Editing a nanobody against an Enterococcus glycosyltransferase

A phenylalanine at the end of a helix, with two lysines close by, was the most distinctive residue of this site on an Enterococcus glycosyltransferase. Nothing was assayed: the structures and all effects on binding were model predictions.

The target sequence, possibly one domain of the enzyme: MNILKSNTVTILLSTYNGEKYLVEQIESLIAQKDVEVNILVRDDGSTDATKKILSKYEKFGLIKWYTGKKLGPA

The starting nanobody (VHH): QVQLVESGGGLVQAGDSLRLSCAASGRTSSGVAMGWFRQAPGKERERVASILNHNGLTDYADSVKGRFTISRDNAKRTLYLQMNTLKPEDTAVYYCAALRSRLLDYWGQGTQVTVSS

Predicted starting complex, target first:
């Protein structure tokens, strides 16, 4: 068992209707070794299961998230 | 499938310590995180502490920081919550929970902790 002091990194994500990929994305970020990862997710008004996914990770303290306005292509 | 069984609850006085245990059985190899949650009468269930399976990093609710410690014994497949300096507002049913990949979560039946003033 490695006993290391980890560096803390804050990762900012935006998501829109991401139900198909969001679980894999979040879990790959939290599985990184040697780094404590703080994840903040902005949901851009999803209508699929994205918000339910985010809420379950937040319940366990793994991410923070909020709903924001949808960003355009520009 | 995972089964979780809590133990160690009881009636204690303010200022006392208590250690909760959660025995896990079944398949736990794809686990993401485990945690302790609590629900006081008339309130919603809230997170108390969590531990990330992969590297052991912990997170705590502000109300318990510095007083409670989550830990895990992988050989015994047991999750612990050491609760020091207990207050009456810590009175609740405490639940052990596990989050596995693909958002599968499992919950124990809960153990009552009552802290009298």
């Amino acid at each position: 068992m490695n006993i290391l002091k980890s560096n803390t990194v804050t990762i900012l994500l935006s998501t829109y209707n991401g139900e198909k990929y969001l679980v894999e994305q979040i879990e790959s970020l939290i599985a990184q070794k040697d780094v404590e990862v703080n994840i903040l997710v902005r949901d851009d008004g999803s209508t699929d299961a994205t918000k339910k996914i985010l809420s379950k990770y937040e319940k366990f303290g793994l991410i923070k998230w909020y709903t924001g306005k949808k960003l355009g292509p520009a | 499938q995972v089964q979780l069984v809590e133990s160690g609850g009881g009636l204690v006085q303010a200022g006392d310590s208590l250690r909760l245990s959660c025995a896990a059985s079944g398949r736990t190899s794809s686990g993401v995180a485990m945690g302790w949650f609590r629900q006081a009468p008339g309130k919603e269930r809230e997170r108390v502490a969590s531990i990330l399976n992969h590297n052991g990093l912990t997170d705590y609710a502000d109300s318990v920081k510095g007083r409670f410690t989550i830990s895990r014994d992988n050989a015994k497949r047991t999750l612990y919550l050491q609760m020091n300096t207990l207050k009456p507002e810590d009175t609740a049913v405490y639940y052990c929970a596990a989050l596995r990949s693909r958002l599968l979560d499992y919950w124990g039946q809960g153990t009552q902790v009552t802290v009298s003033s």

Numbering ran sequentially along each chain, without an antibody scheme. At the start, target F60 lay among binder F37 and R47 of the framework and A97, L99 and D105 of CDR3. Binder D105 also formed a salt bridge with target K56, while CDR2 reached target A31 and E36. Each mutant was built on and compared with the baseline, the best design up to that point.

L103E, in CDR3, left predicted affinity about the same. The leucine had rested against target V23, I53, K56 and Y57. Glutamate kept only the I53 contact and the backbone hydrogen bond to K56, while binder S101 gained a hydrogen bond to target E27, which may have offset the lost packing. The edit was not kept.

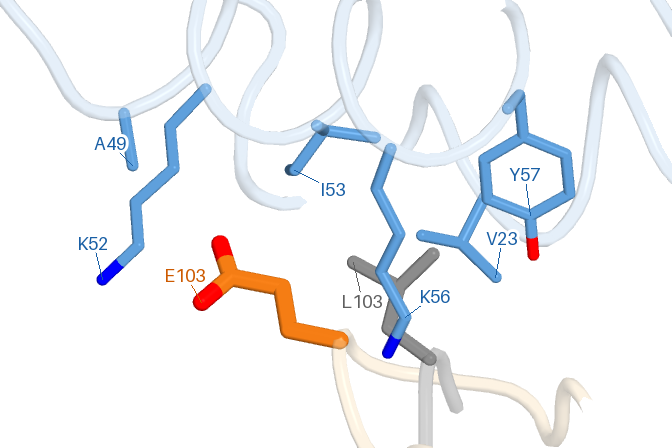
L103E, with the old side chain gray, the new one orange and target residues, including V23, I53, K56 and Y57, blue. These views use one predicted model apiece and draw its polar contacts as dashes; only those that persist from model to model count as bonds in the text.

Pairing G35R in CDR1 with L99D in CDR3 decreased predicted affinity sharply. Binder G35 had only grazed target F60, whereas L99 had lain against target K56, Y57 and F60. The mutant could not be placed reliably. Either a bulky arginine or a carboxylate among aromatic rings could have been responsible.

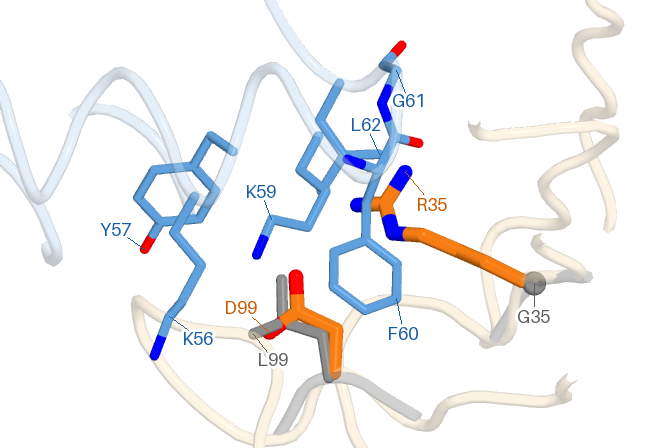
G35R and L99D laid onto the baseline pose, near target K56, Y57 and F60.

With L57H in CDR2, predicted affinity was essentially unchanged. Histidine leaned on target E36 as leucine had. Binder L52 picked up target L62 and binder D105 lost touch with target F60, apparently an even trade, and the baseline stood.

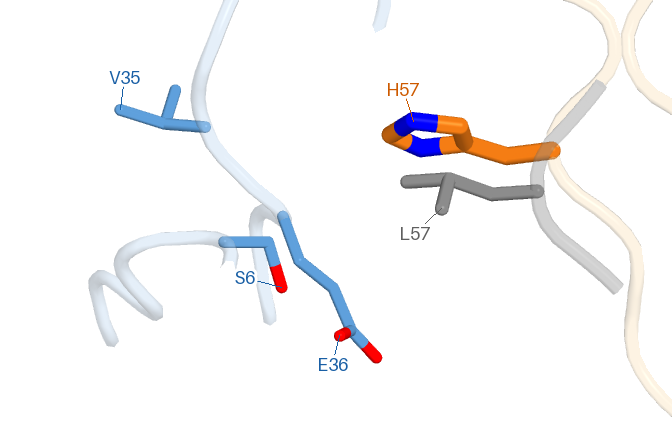
L57H beside target V35 and E36.

The CDR3 edit S101R increased predicted affinity and became the baseline. Serine had scarcely reached target E27. Arginine lay against it, and neighbouring binder R102 gained a backbone hydrogen bond to the same glutamate. A long, positive side chain plausibly suited this acidic part of the helix, although no salt bridge appeared in this structure.

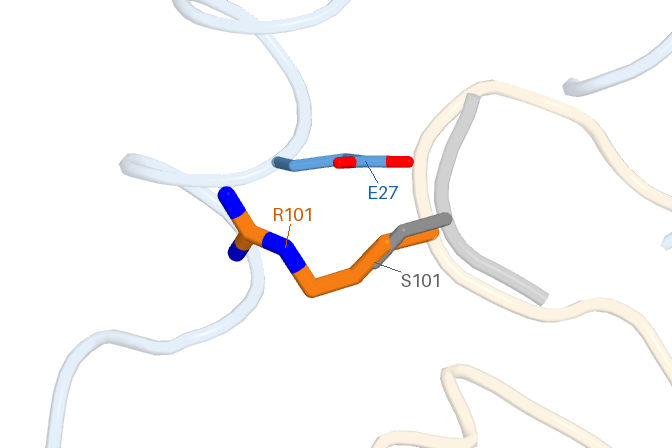
S101R beside target E27.

Predicted affinity held steady when H54T in CDR2 was combined with R100Q in CDR3. Threonine stayed against target A31 but lost the histidine's hydrogen bond to its backbone. Binder position 100 remained at the fringe of target E27, which now formed a salt bridge with binder R101. These changes may have cancelled, and neither edit was carried forward.

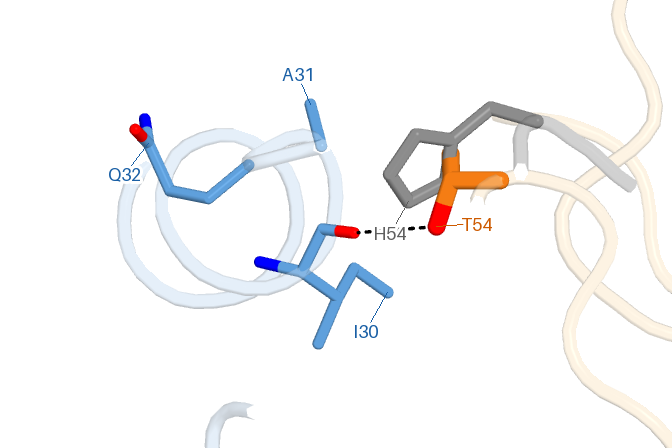
H54T near target I30, A31 and Q32.

L99V, in CDR3, brought a large decrease in predicted affinity. The baseline leucine touched target Y57 and F60, and with valine no dependable binding arrangement emerged. Valine is also hydrophobic but is shorter and branches nearer the backbone, so reach and shape probably mattered here.

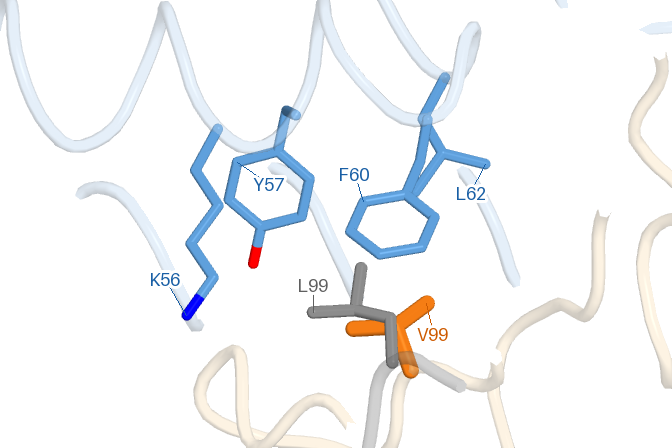
L99V with target K56, Y57, F60 and L62.

The CDR3 double mutant A98P and L103M decreased predicted affinity steeply. Binder A98 had brushed target F60, and L103 had spanned target V23, I53, K56 and Y57. The mutant's placement was uncertain. Proline removes a backbone amide hydrogen and could have distorted the loop beside binder L99, but its effect was not separated from the methionine's.

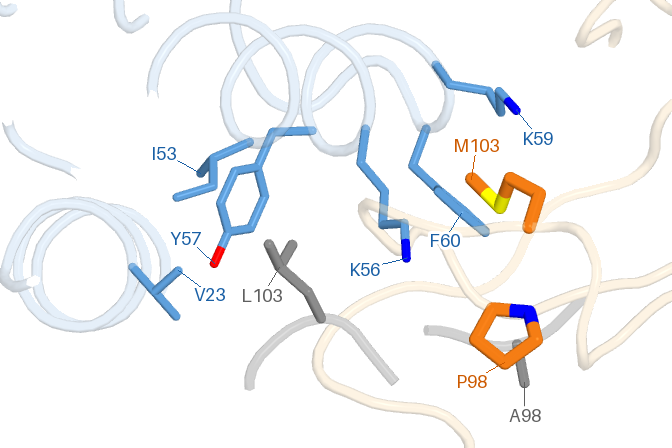
A98P and L103M laid onto the baseline pose, near target V23, I53, Y57 and F60.

L57I made no appreciable difference to predicted affinity and was set aside. Isoleucine met target E36 from CDR2 just as leucine had, and neither hydrocarbon could offer the carboxylate a polar partner.

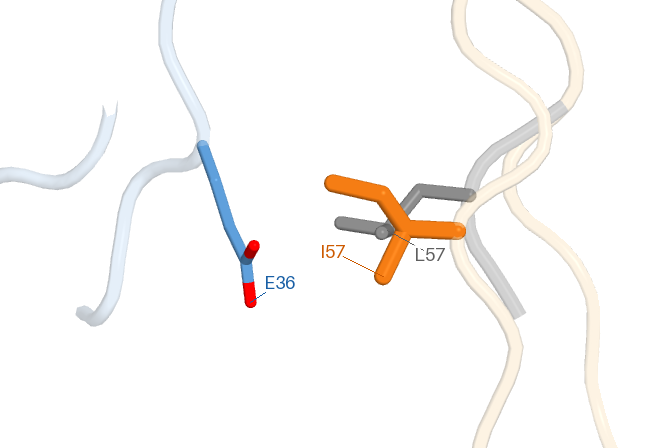
L57I next to target E36.

At the base of CDR3, A97I decreased predicted affinity. Both side chains contacted target F60, but with isoleucine, binder L99 lost target Y57 and binder W107 lost target K59. The extra bulk seemed to hold these neighbours away from the helix.

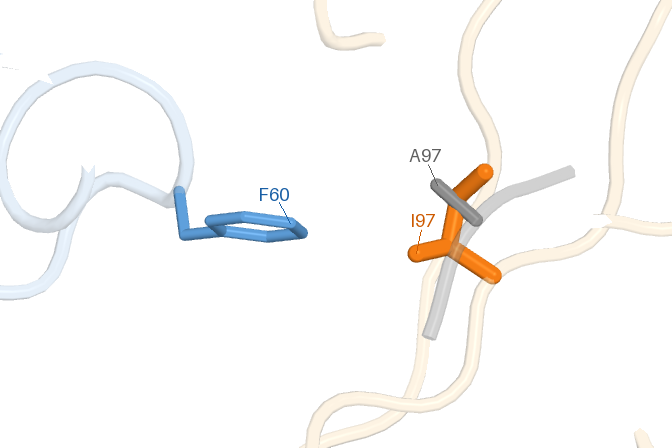
A97I next to target F60.

Predicted affinity decreased with L99F in CDR3. Phenylalanine retained the leucine's contacts with target Y57 and F60 and added K56 and L62, while binder R101 formed a salt bridge with target E27. These gains did not explain the outcome, though the ring may have been a strained fit.

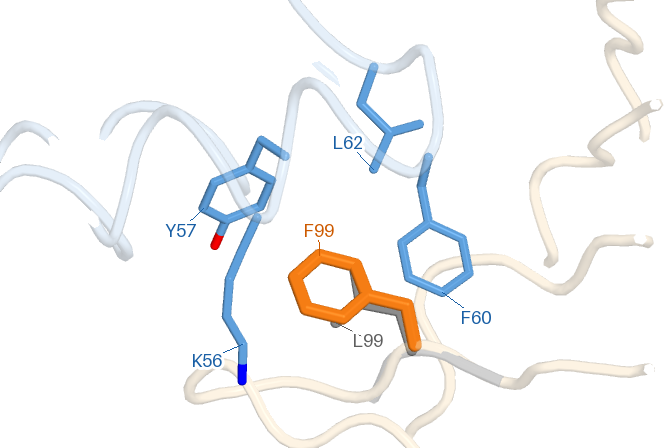
L99F among target K56, Y57, F60 and L62.

The CDR2 mutant D59Y showed a decrease in predicted affinity. Aspartate had hardly met target G61, and tyrosine settled against target L62. However, binder R102 lost its backbone hydrogen bond to target E27, and binder D105 came away from target F60. The local gain may have cost CDR3 its fit.

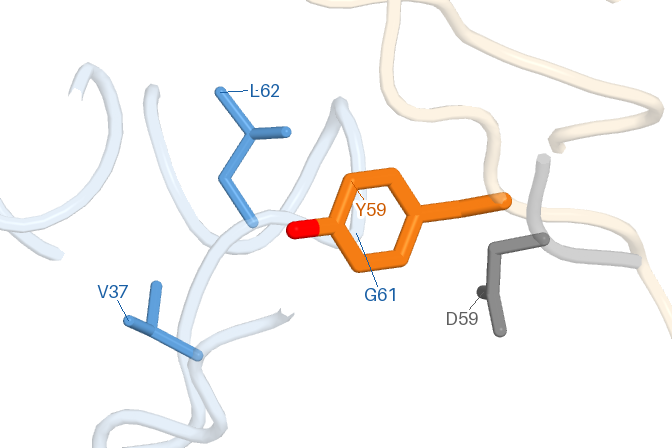
D59Y near target V37, G61 and L62.

Together, S50Y in CDR2 and A98L in CDR3 decreased predicted affinity. Serine had hydrogen-bonded to the backbone of target F60, and alanine had sat at that residue's edge. The mutant's contacts were too uncertain to read. Both edits added bulk near the phenylalanine, so crowding by either was plausible.

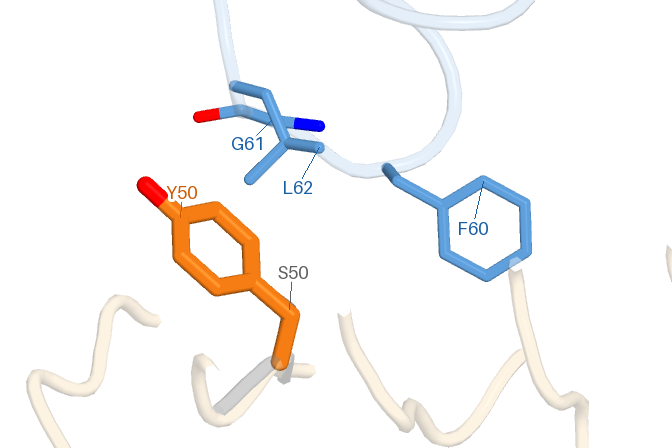
S50Y laid onto the baseline pose, with target F60, G61 and L62.

Combining R101K and D105N in CDR3 led to a decrease in predicted affinity. Binder R101 had rested on target E27, and D105 had touched target F60 and paired with K56. No trustworthy pose was obtained. Asparagine removed the charge needed for that salt bridge, while lysine kept its charge but lacked arginine's flat guanidinium group. Either could have mattered.

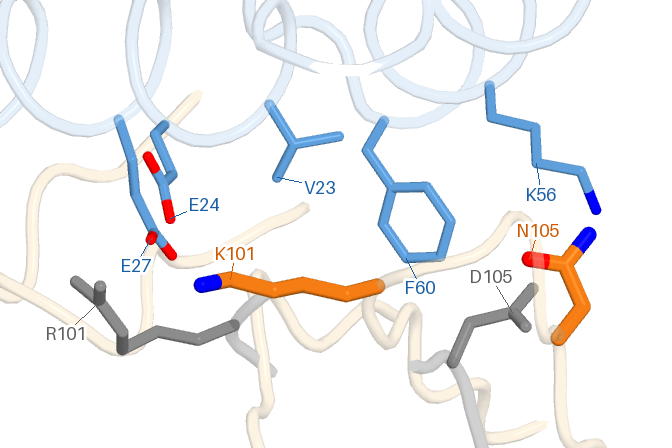
R101K and D105N with target E27, K56 and F60.

A33V in CDR1 with R102G in CDR3 increased predicted affinity, and both entered the baseline. Alanine had touched only target L62. Valine reached target F60 as well, as did binder W107. Glycine preserved the backbone hydrogen bond to target E27, which needed no side chain. Fuller enclosure of the phenylalanine or a more flexible loop could have helped, but the edits were not tested apart.

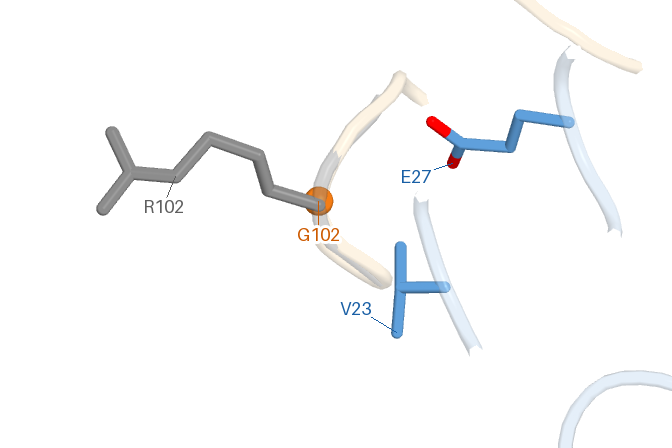
R102G near target V23 and E27.

For V32R in CDR1 plus R100Y in CDR3, predicted affinity decreased greatly. Both original residues had been marginal to target E27. The new arginine formed a salt bridge with it, while tyrosine found no stable partner. The nanobody shifted, gaining a hydrogen bond from S50 to the target F60 backbone and a salt bridge from D105 to target K59. Binder H54, L57 and R101 lost their packing against target A31, E36 and E27, respectively, which apparently outweighed the new bonds.

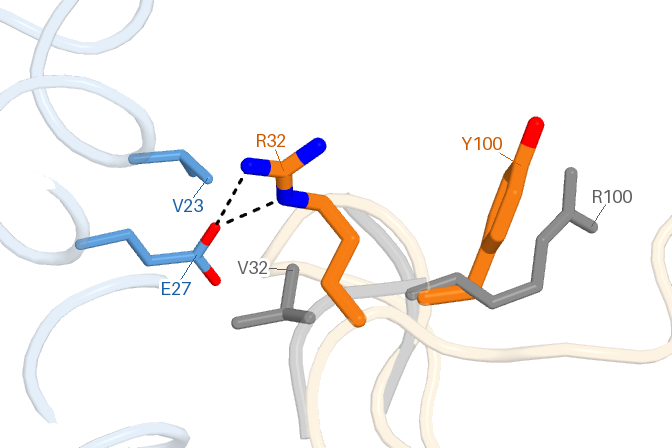
V32R and R100Y near target V23 and E27, with the old binder laid onto the new pose.

L103V, in CDR3, left predicted affinity roughly level and was not adopted. Valine gave up target I53 but kept V23, K56 and Y57, along with the backbone hydrogen bond to K56. As with the earlier glutamate, side-chain identity seemed to count for little here.

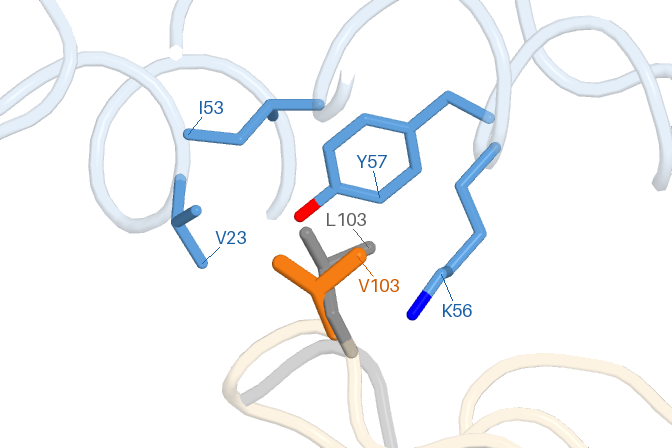
L103V with target V23, I53, K56 and Y57.

Predicted affinity increased with the CDR2 edit L57R, which joined the baseline. Arginine stayed against target E36 and added a salt bridge that leucine, histidine and isoleucine had not made, a likely reason for the gain. Elsewhere, binder V32 met target E27, and binder R101 moved its packing from target E27 to V23, which binder L103 released. The backbone hydrogen bond of binder G102 switched from target E27 to Y57.

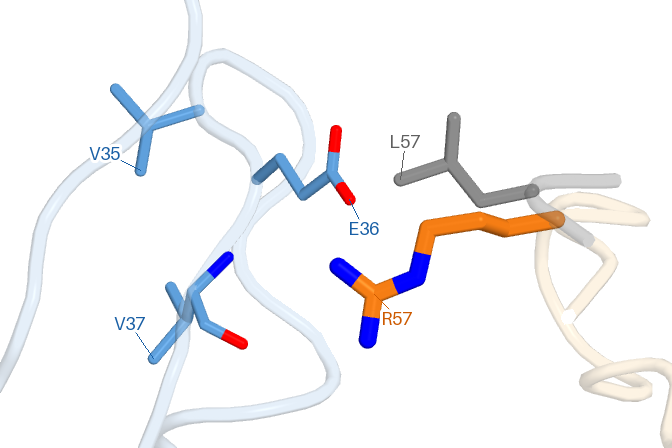
L57R beside target V35, E36 and V37.

R101P, in CDR3, decreased predicted affinity. Arginine had lain against target V23 and formed a salt bridge with E27, whereas proline only skimmed E27. The loop rearranged: binder G102 returned its hydrogen bond from target Y57 to E27, and binder L103 exchanged target K52 for V23 and a backbone hydrogen bond to K56. Binder V32 also left target E27. Lost charge, shorter reach and a stiffer backbone could all have contributed.

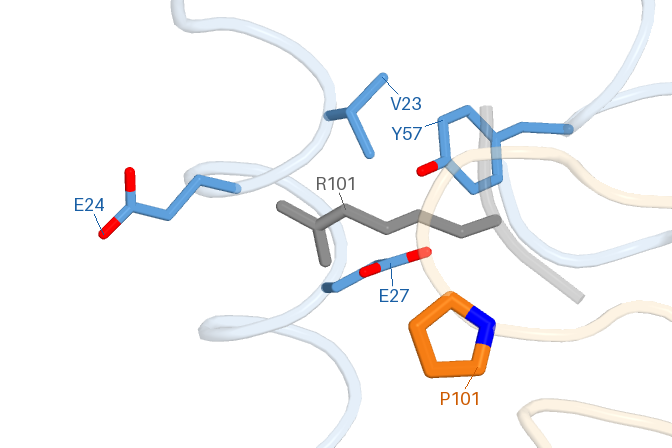
R101P near target V23, E24, E27 and Y57.

The best design carried A33V, L57R, S101R and R102G. Its predicted affinity was far higher than at the start, and its interface was modelled with moderate confidence.

Its sequence: QVQLVESGGGLVQAGDSLRLSCAASGRTSSGVVMGWFRQAPGKERERVASILNHNGRTDYADSVKGRFTISRDNAKRTLYLQMNTLKPEDTAVYYCAALRRGLLDYWGQGTQVTVSS

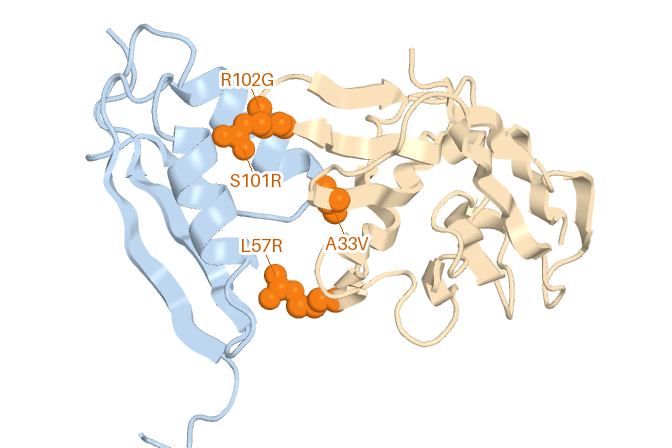
The final complex, with the target pale blue, the binder pale orange and side chains changed from the start as orange spheres.

Overall, the predictions favored a closely fitted pocket around target F60, built from binder V33, F37, R47, A97, L99, D105 and W107. Leucine did better at 99 than valine or phenylalanine, and alanine better at 97 than isoleucine. Valine at 33 and glycine at 102 were supported only as a pair. Around the pocket, the preferred design matched charges: binder R57 with target E36, binder R101 with target E27, and binder D105, never edited alone, with target K56. Binder position 103 was more forgiving, accepting glutamate or valine.

The predictions argued against proline at binder 101 and, on the weaker evidence of paired edits, against large side chains at 35, 50 and 98, proline at 98 and charge at 99. An added contact or salt bridge was not enough by itself, and the favored edits were ones that left the packing around target F60 in place.